# Side-chain swaps in an antibody Fv against a Bacteroides PqqD family protein

The target is a PqqD family protein from Bacteroides: MKIKQGFILHRIGDDYIIMQDGSSNVDFSKVISLNQTSAMLWQEIENKEFDTDSVTEALTSRYDVDNESARRDAQKFIDSLDREGIIE

The starting Fv, numbered sequentially along each chain, is: VH: QVQLQQSGPRLVRPSQTLSLTCAISGDSVTTPLTLWSWIRQSPSRGLEWLGRTYYNSKWHNDYAVSVKSRITVNPDTSRNQFTLQLNSVTPEDTALYYCARGSVAKMAFEIWGQGTLVTVSS VL: QSALTQPASVSGSPGQSITISCTGTSSNVGFRDFVSWYQQHPDKAPKVLLYEVSKRASGVSSRFSGSKSGNTASLTISGLQAEDQADYHCSSIASGNQMVFGGGTKLTVL

This is the structural model for those sequences.
């Protein structure tokens, strides 16, 4: 799996958002808010091929969380991006 | 601390252009994905969002449908401010005008200017 | 004429809880979870209380909470205090990159 080209993570104060960097007015209905953990996961995957295993490892390497919980959270994160049409 | 200080004339004649300025301290008008809005308040219509300007790779505007044909909101980067121009005003444009700062992340008006009561009358 | 419908007034006694509704359509309140609430004391600018339906702005008491179901958002104030007497406004994103407000609610603390 890969992130589609043109999706950019922005930090606004303590907030993180993803939006398609574009030449026209931003469609604010398509802005995606991320919490701090999801923003870290995005930074791990945005420029490379990934799968559930690699996202799971990104979680377990940084947090005190068991592998099964991390795998569920990794799959939730991937599923949310897929629903938004961000994964190719 | 971010603060917004409004200025501009308080009396405007019908058919003229209403012009207001919002000076920014503690932030830059060019900060990306920060929404610089004008909002007005009247007894008959309550709070009414008028429009915004913001920077995302270039300057953009969004305007309320009700005033889109008459409104312009512009940044002034050299003075760290943004302006409202509302053309062809009528007495129905009499209101308390606010500038406000928000962000794409929250889509809320987090910081407000002090308000400017503008009367449109002969 | 406001895009979002709020009750014109609500009252409560100190220590009680009250709820203010904000009803829109699928094109605004039901469109996205970008609903915010503002408190406005007389002769003052509005002050943000909540954003994203239920998230409290910095420094806002946990007595203020928010929720949304379908096209209706709600602000709940628990443990009502005299200083809560103010006007309350809801706001939402709307389709076409619009922002809309409710008509406002005057809260009286008796």

All structures and effects on binding described here are computed predictions, and none comes from a laboratory measurement.

(1) With the starting Fv as the template, the first variant carries heavy S103->F/V104->L in CDR-H3. S103 only grazes target I12, while V104 rests against target I17, F28 and V31. Against the template, the variant loses on predicted affinity. It has no reliable pose, so crowding by the larger side chains is only a possible cause.

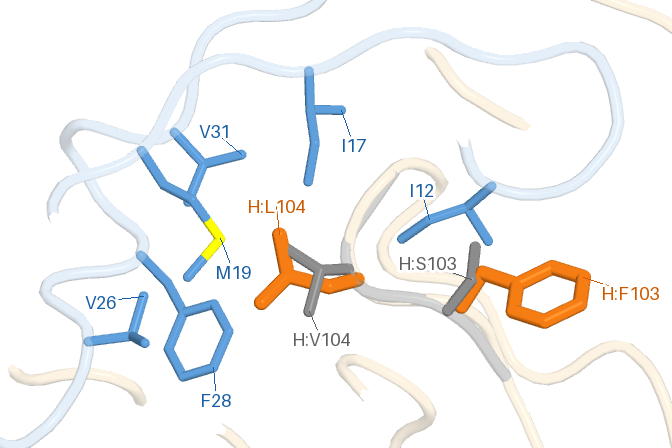
Heavy S103->F/V104->L near target I12, I17, F28 and V31, with old side chains gray, new ones orange and target residues blue. Here and below, any dashes link polar atoms that lie close in one sampled model; some don't hold up in repeat predictions, and the text doesn't count them.

(2) Heavy Y54->R replaces a CDR-H2 tyrosine that lies against target V26 and F28 and hydrogen-bonds to the V26 backbone. With this swap, predicted binding suffers greatly. The variant cannot be placed with confidence, but a flexible, charged chain is plausibly a poor substitute for a ring beside nonpolar residues.

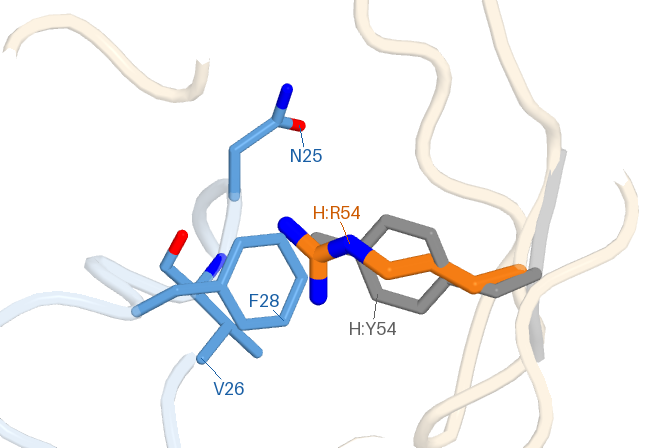
Heavy Y54->R, laid onto the template's pose, beside target N25, V26 and F28.

(3) Light R32->L alters a CDR-L1 arginine that contacts target S29 and hydrogen-bonds to the backbone of target S29 and V31. Versus the template, the variant is predicted to be the weaker binder. Its contacts are uncertain, although leucine's lack of side-chain hydrogen-bond donors offers a likely reason.

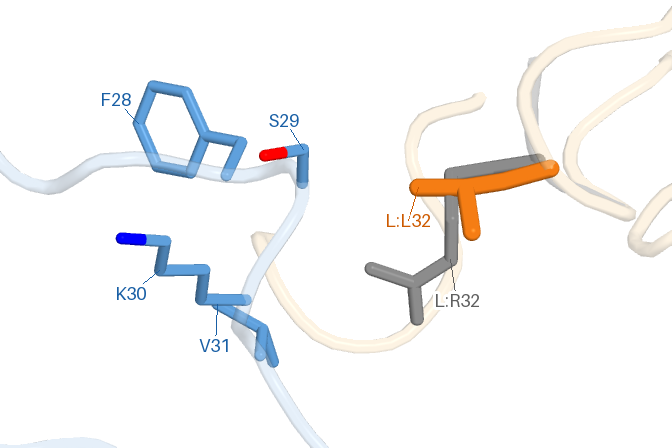
Light R32->L, laid onto the template's pose, beside target S29, K30 and V31.

(4) Light F31->L/R32->I changes the same arginine together with its neighbor F31, which also touches target S29. The computed verdict on binding is strongly unfavorable. No trustworthy pose emerges. Losing the arginine's hydrogen bonds may again matter, but the two swaps cannot be separated.

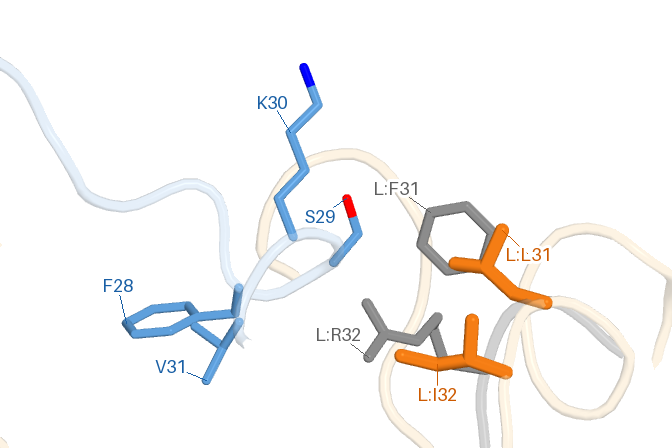
Light F31->L/R32->I, laid onto the template's pose, near target F28, S29 and V31.

(5) Heavy A105->H/light N97->M involves both CDR3 loops. Heavy A105 sits against target D15, and light N97 contacts target F28 while hydrogen-bonding to the backbone of target V26 and F28. This variant underperforms the template in modelled binding. Without a dependable structure, neither swap can be singled out.

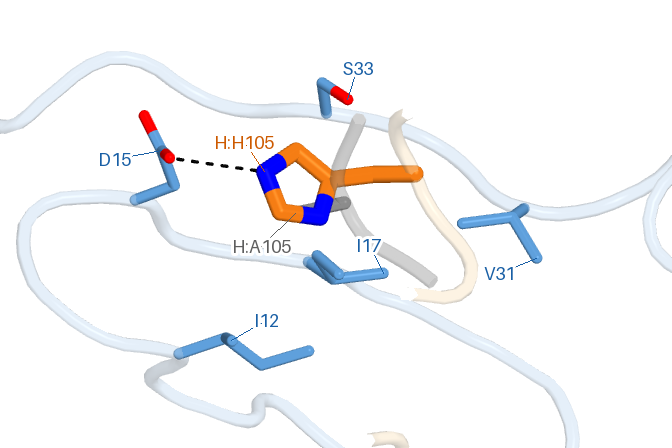
Heavy A105->H among target I12, D15 and I17.

(6) Light F31->L/F34->R replaces two CDR-L1 phenylalanines. F31 leans on target S29, whereas F34 scarcely reaches target F28 and S33. Against the template, the variant wins on predicted affinity by a wide margin and becomes the new template. Light L31 keeps the S29 contact, and light R34 hydrogen-bonds to target S33 and the target V31 backbone. Heavy A105 gains contact with target I12, while light R32 gives up its bond to V31 and light I93 eases off F28. A long hydrogen-bond donor probably suits this strand better than a ring does, though neither swap is tested alone.

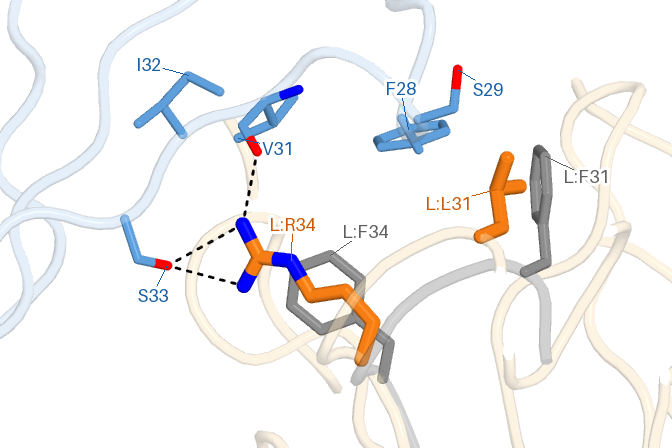
Light F31->L/F34->R beside target S29, V31 and S33.

(7) In heavy A105->V/light R32->N, the outgoing alanine touches target I12 and D15. The arginine contacts target S29, bonds to its backbone and now forms a salt bridge with target E84. With these swaps, predicted binding suffers. Heavy V105 keeps the alanine's partners, but light N32 hardly reaches S29 and makes no salt bridge. Among other shifts, heavy K106 loses its bridge to D15. The missing charge pairs may explain the decline.

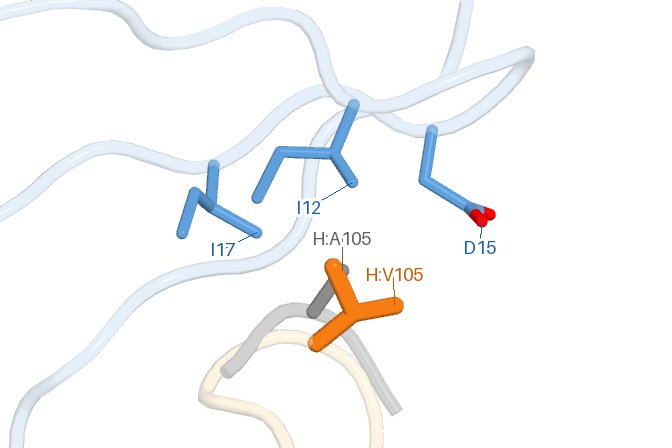
Heavy A105->V beside target I12, D15 and I17.

(8) Heavy H60->N changes a CDR-H2 histidine that, in the current template, rests on target S24 and N25. Versus the template, the variant is expected to be the stronger binder, and the swap is carried forward. Heavy N60 hydrogen-bonds to the backbone of both residues and to the S24 side chain, and heavy N56 also comes to lie against S24. The compact amide appears to match this polar loop better than the ring.

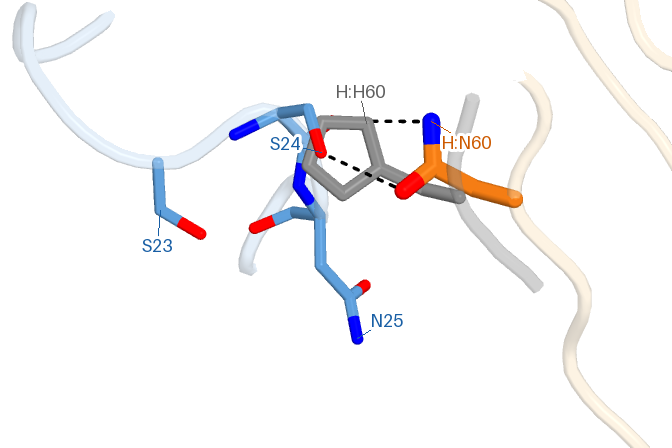
Heavy H60->N beside target S23, S24 and N25.

(9) Heavy Y54->E/N60->Y replaces that asparagine, bonded to target S24 and N25, along with Y54, which covers target V26 and F28 and bonds to N25 and the V26 backbone. The predicted verdict on binding is strongly unfavorable. Heavy E54 only brushes F28, and heavy Y60 meets N25 without hydrogen bonding. Heavy L35 also loses contact with F28, and heavy N56 with S24. Both nonpolar packing and the polar network seem to be disrupted.

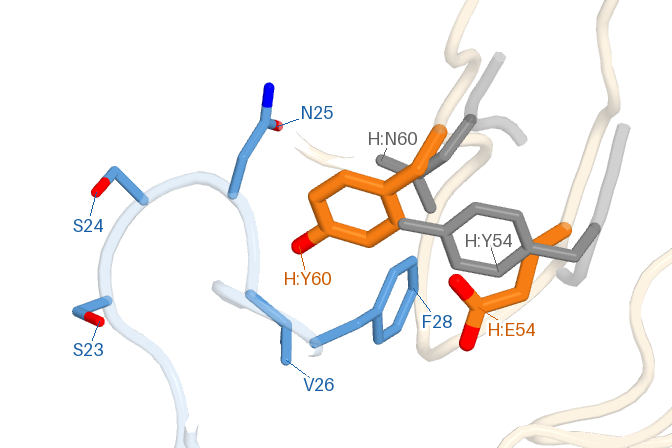
Heavy Y54->E/N60->Y near target S24, N25, V26 and F28.

(10) Heavy Y54->D/light R32->V exchanges the tyrosine at target N25, V26 and F28 and the arginine at target S29 and E84. The Fv carrying these swaps underperforms the template in computed binding. Heavy D54 makes only marginal contact with F28, light V32 touches S29 without polar bonds, and heavy N56 and N60 lose their bonds to the target S24 backbone. Either swap could be responsible, since each position is also sensitive when changed alone.

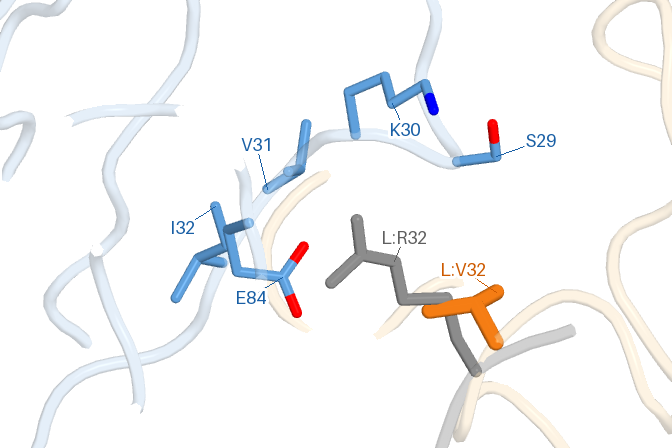
Light R32->V near target S29, V31 and E84.

(11) Light N97->D puts an acid in place of the CDR-L3 amide that touches target F28 and bonds to the backbone of target V26 and F28. Against the template, the variant roughly ties on predicted affinity and is not adopted. Light D97 still touches F28, but it lacks the backbone bonds and lies near the like charge of target D27. These contacts do not explain why the swap is tolerated.

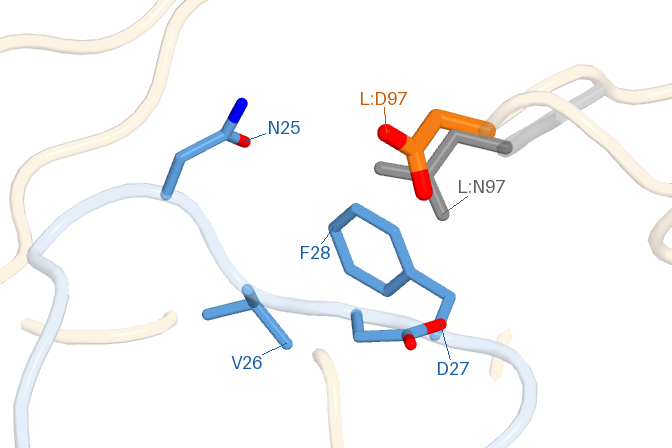
Light N97->D beside target V26, D27 and F28.

(12) Light N97->I gives the same position, again starting from bonds to the target V26 and F28 backbone, a branched nonpolar side chain. Here modelled binding suffers severely. Light I97 retains only the packing against F28. Light I93 and G96 gain contacts with F28, while light L31 leaves target S29. Because aspartate also forfeits the hydrogen bonds at no evident cost, the likelier problem is isoleucine's shape or lack of polarity.

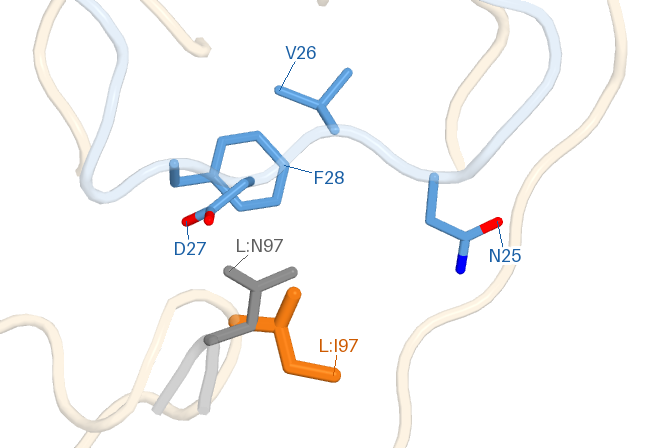
Light N97->I beside target V26, D27 and F28.

(13) Heavy V104->Y/light N97->D pairs the aspartate swap, beside target V26 and F28, with a change to the valine that sits among target I17, F28 and V31. Versus the template, the variant is predicted to be much the weaker binder. No reliable pose is obtained. Since light N97->D is about neutral alone, the tyrosine is the probable cause, perhaps because it is too large for this hydrophobic patch.

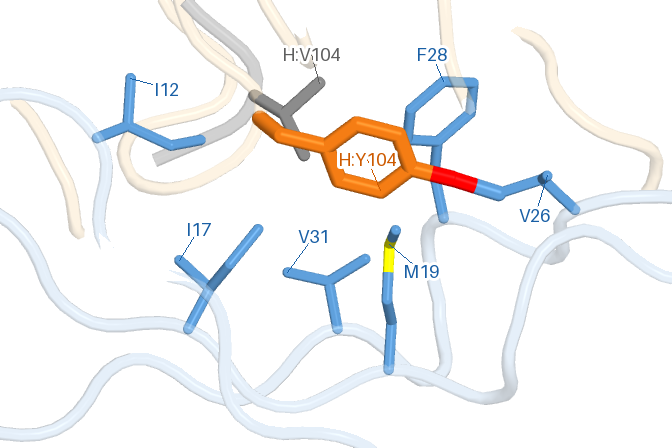
Heavy V104->Y among target I17, M19, F28 and V31.

(14) Heavy K58->E/K106->R replaces a CDR-H2 lysine resting on target S24 and a CDR-H3 lysine salt-bridged to target D15. The computed verdict on binding is favorable, and both swaps enter the template. Heavy E58 adds a hydrogen bond to S24, heavy R106 keeps the salt bridge while packing against D15, and heavy N60 settles against target N25. Each site seems to gain a closer fit, and the credit cannot be divided.

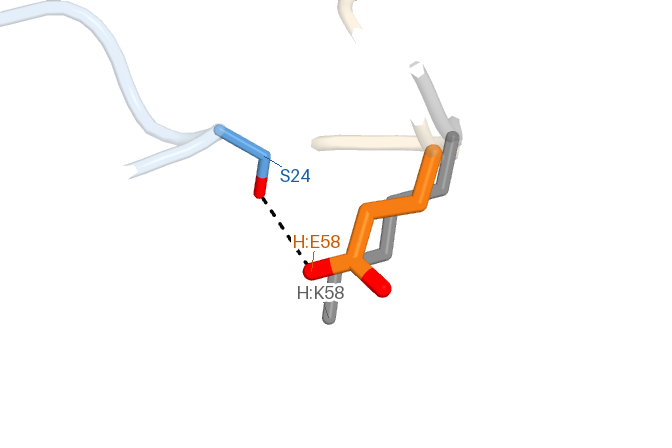
Heavy K58->E beside target S24.

(15) Heavy M107->L changes a CDR-H3 methionine that lies against target F28. This variant approximately matches the template in predicted binding, and methionine is retained. Leucine makes the same contact, which suggests that either medium-sized nonpolar side chain can serve.

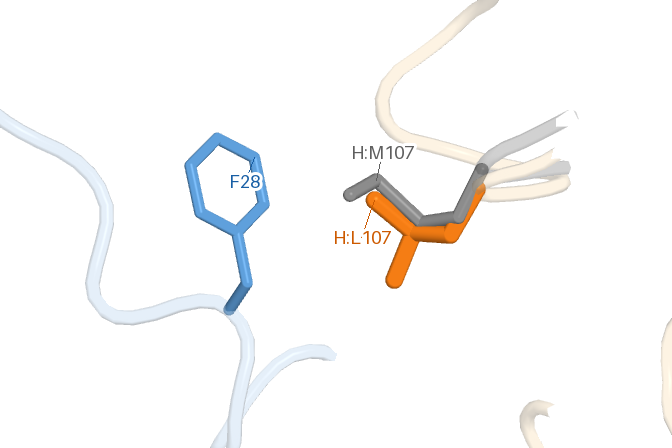
Heavy M107->L beside target F28.

(16) Light I93->F/N97->F introduces two rings into CDR-L3. I93 only skims target F28 and S29, while N97 touches F28 and bonds to the target backbone at V26 and F28. Against the template, the variant loses on predicted affinity. Light F93 packs against F28 and S29, and light F97 against F28 without hydrogen bonds. A bulky nonpolar residue at light 97 may again be the liability, although this pair does not isolate it.

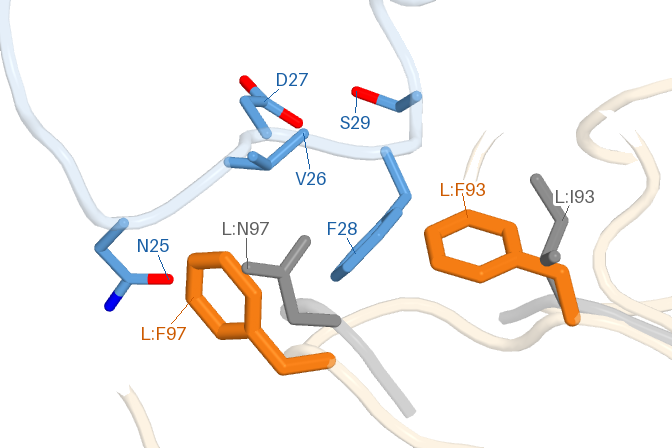
Light I93->F/N97->F near target V26, F28 and S29.

The best design overall is variant 14, which carries heavy K58->E/H60->N/K106->R and light F31->L/F34->R and is predicted to bind far better than the starting Fv. Its sequence is: VH: QVQLQQSGPRLVRPSQTLSLTCAISGDSVTTPLTLWSWIRQSPSRGLEWLGRTYYNSEWNNDYAVSVKSRITVNPDTSRNQFTLQLNSVTPEDTALYYCARGSVARMAFEIWGQGTLVTVSS VL: QSALTQPASVSGSPGQSITISCTGTSSNVGLRDRVSWYQQHPDKAPKVLLYEVSKRASGVSSRFSGSKSGNTASLTISGLQAEDQADYHCSSIASGNQMVFGGGTKLTVL

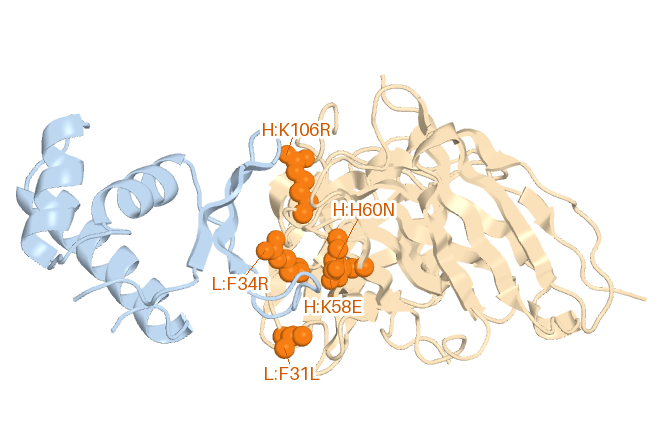
The whole final complex, with the target pale blue, the Fv pale orange and the side chains that differ from the start as orange spheres.

In this confidently modelled interface, the predictions favor nonpolar packing around target F28, supplied by heavy L35, Y54, V104 and M107, with heavy R52 and light N97 also in contact. Heavy L33 covers target H10, I12 and M19, but is never varied. Among the residues tried, the preferences are tyrosine at heavy 54, the compact valine at heavy 104, methionine or leucine at heavy 107, and a small polar residue, asparagine or aspartate, at light 97.

Around that center, the predictions favor polar side chains that reach the target's backbone, serines and acids. Asparagine at heavy 60 suits target S24 and N25, and arginine at light 32 suits target S29 and E84. Supported only as members of paired swaps are arginine at light 34 for target V31 and S33, leucine at light 31 for target S29, glutamate at heavy 58 for target S24, and arginine at heavy 106 for target D15. The predictions disfavor a charge at heavy 54, removal of the light 32 arginine and bulky nonpolar residues at light 97. Enlarging heavy 104 or 105 also looks unpromising, though it is only ever tried alongside another swap.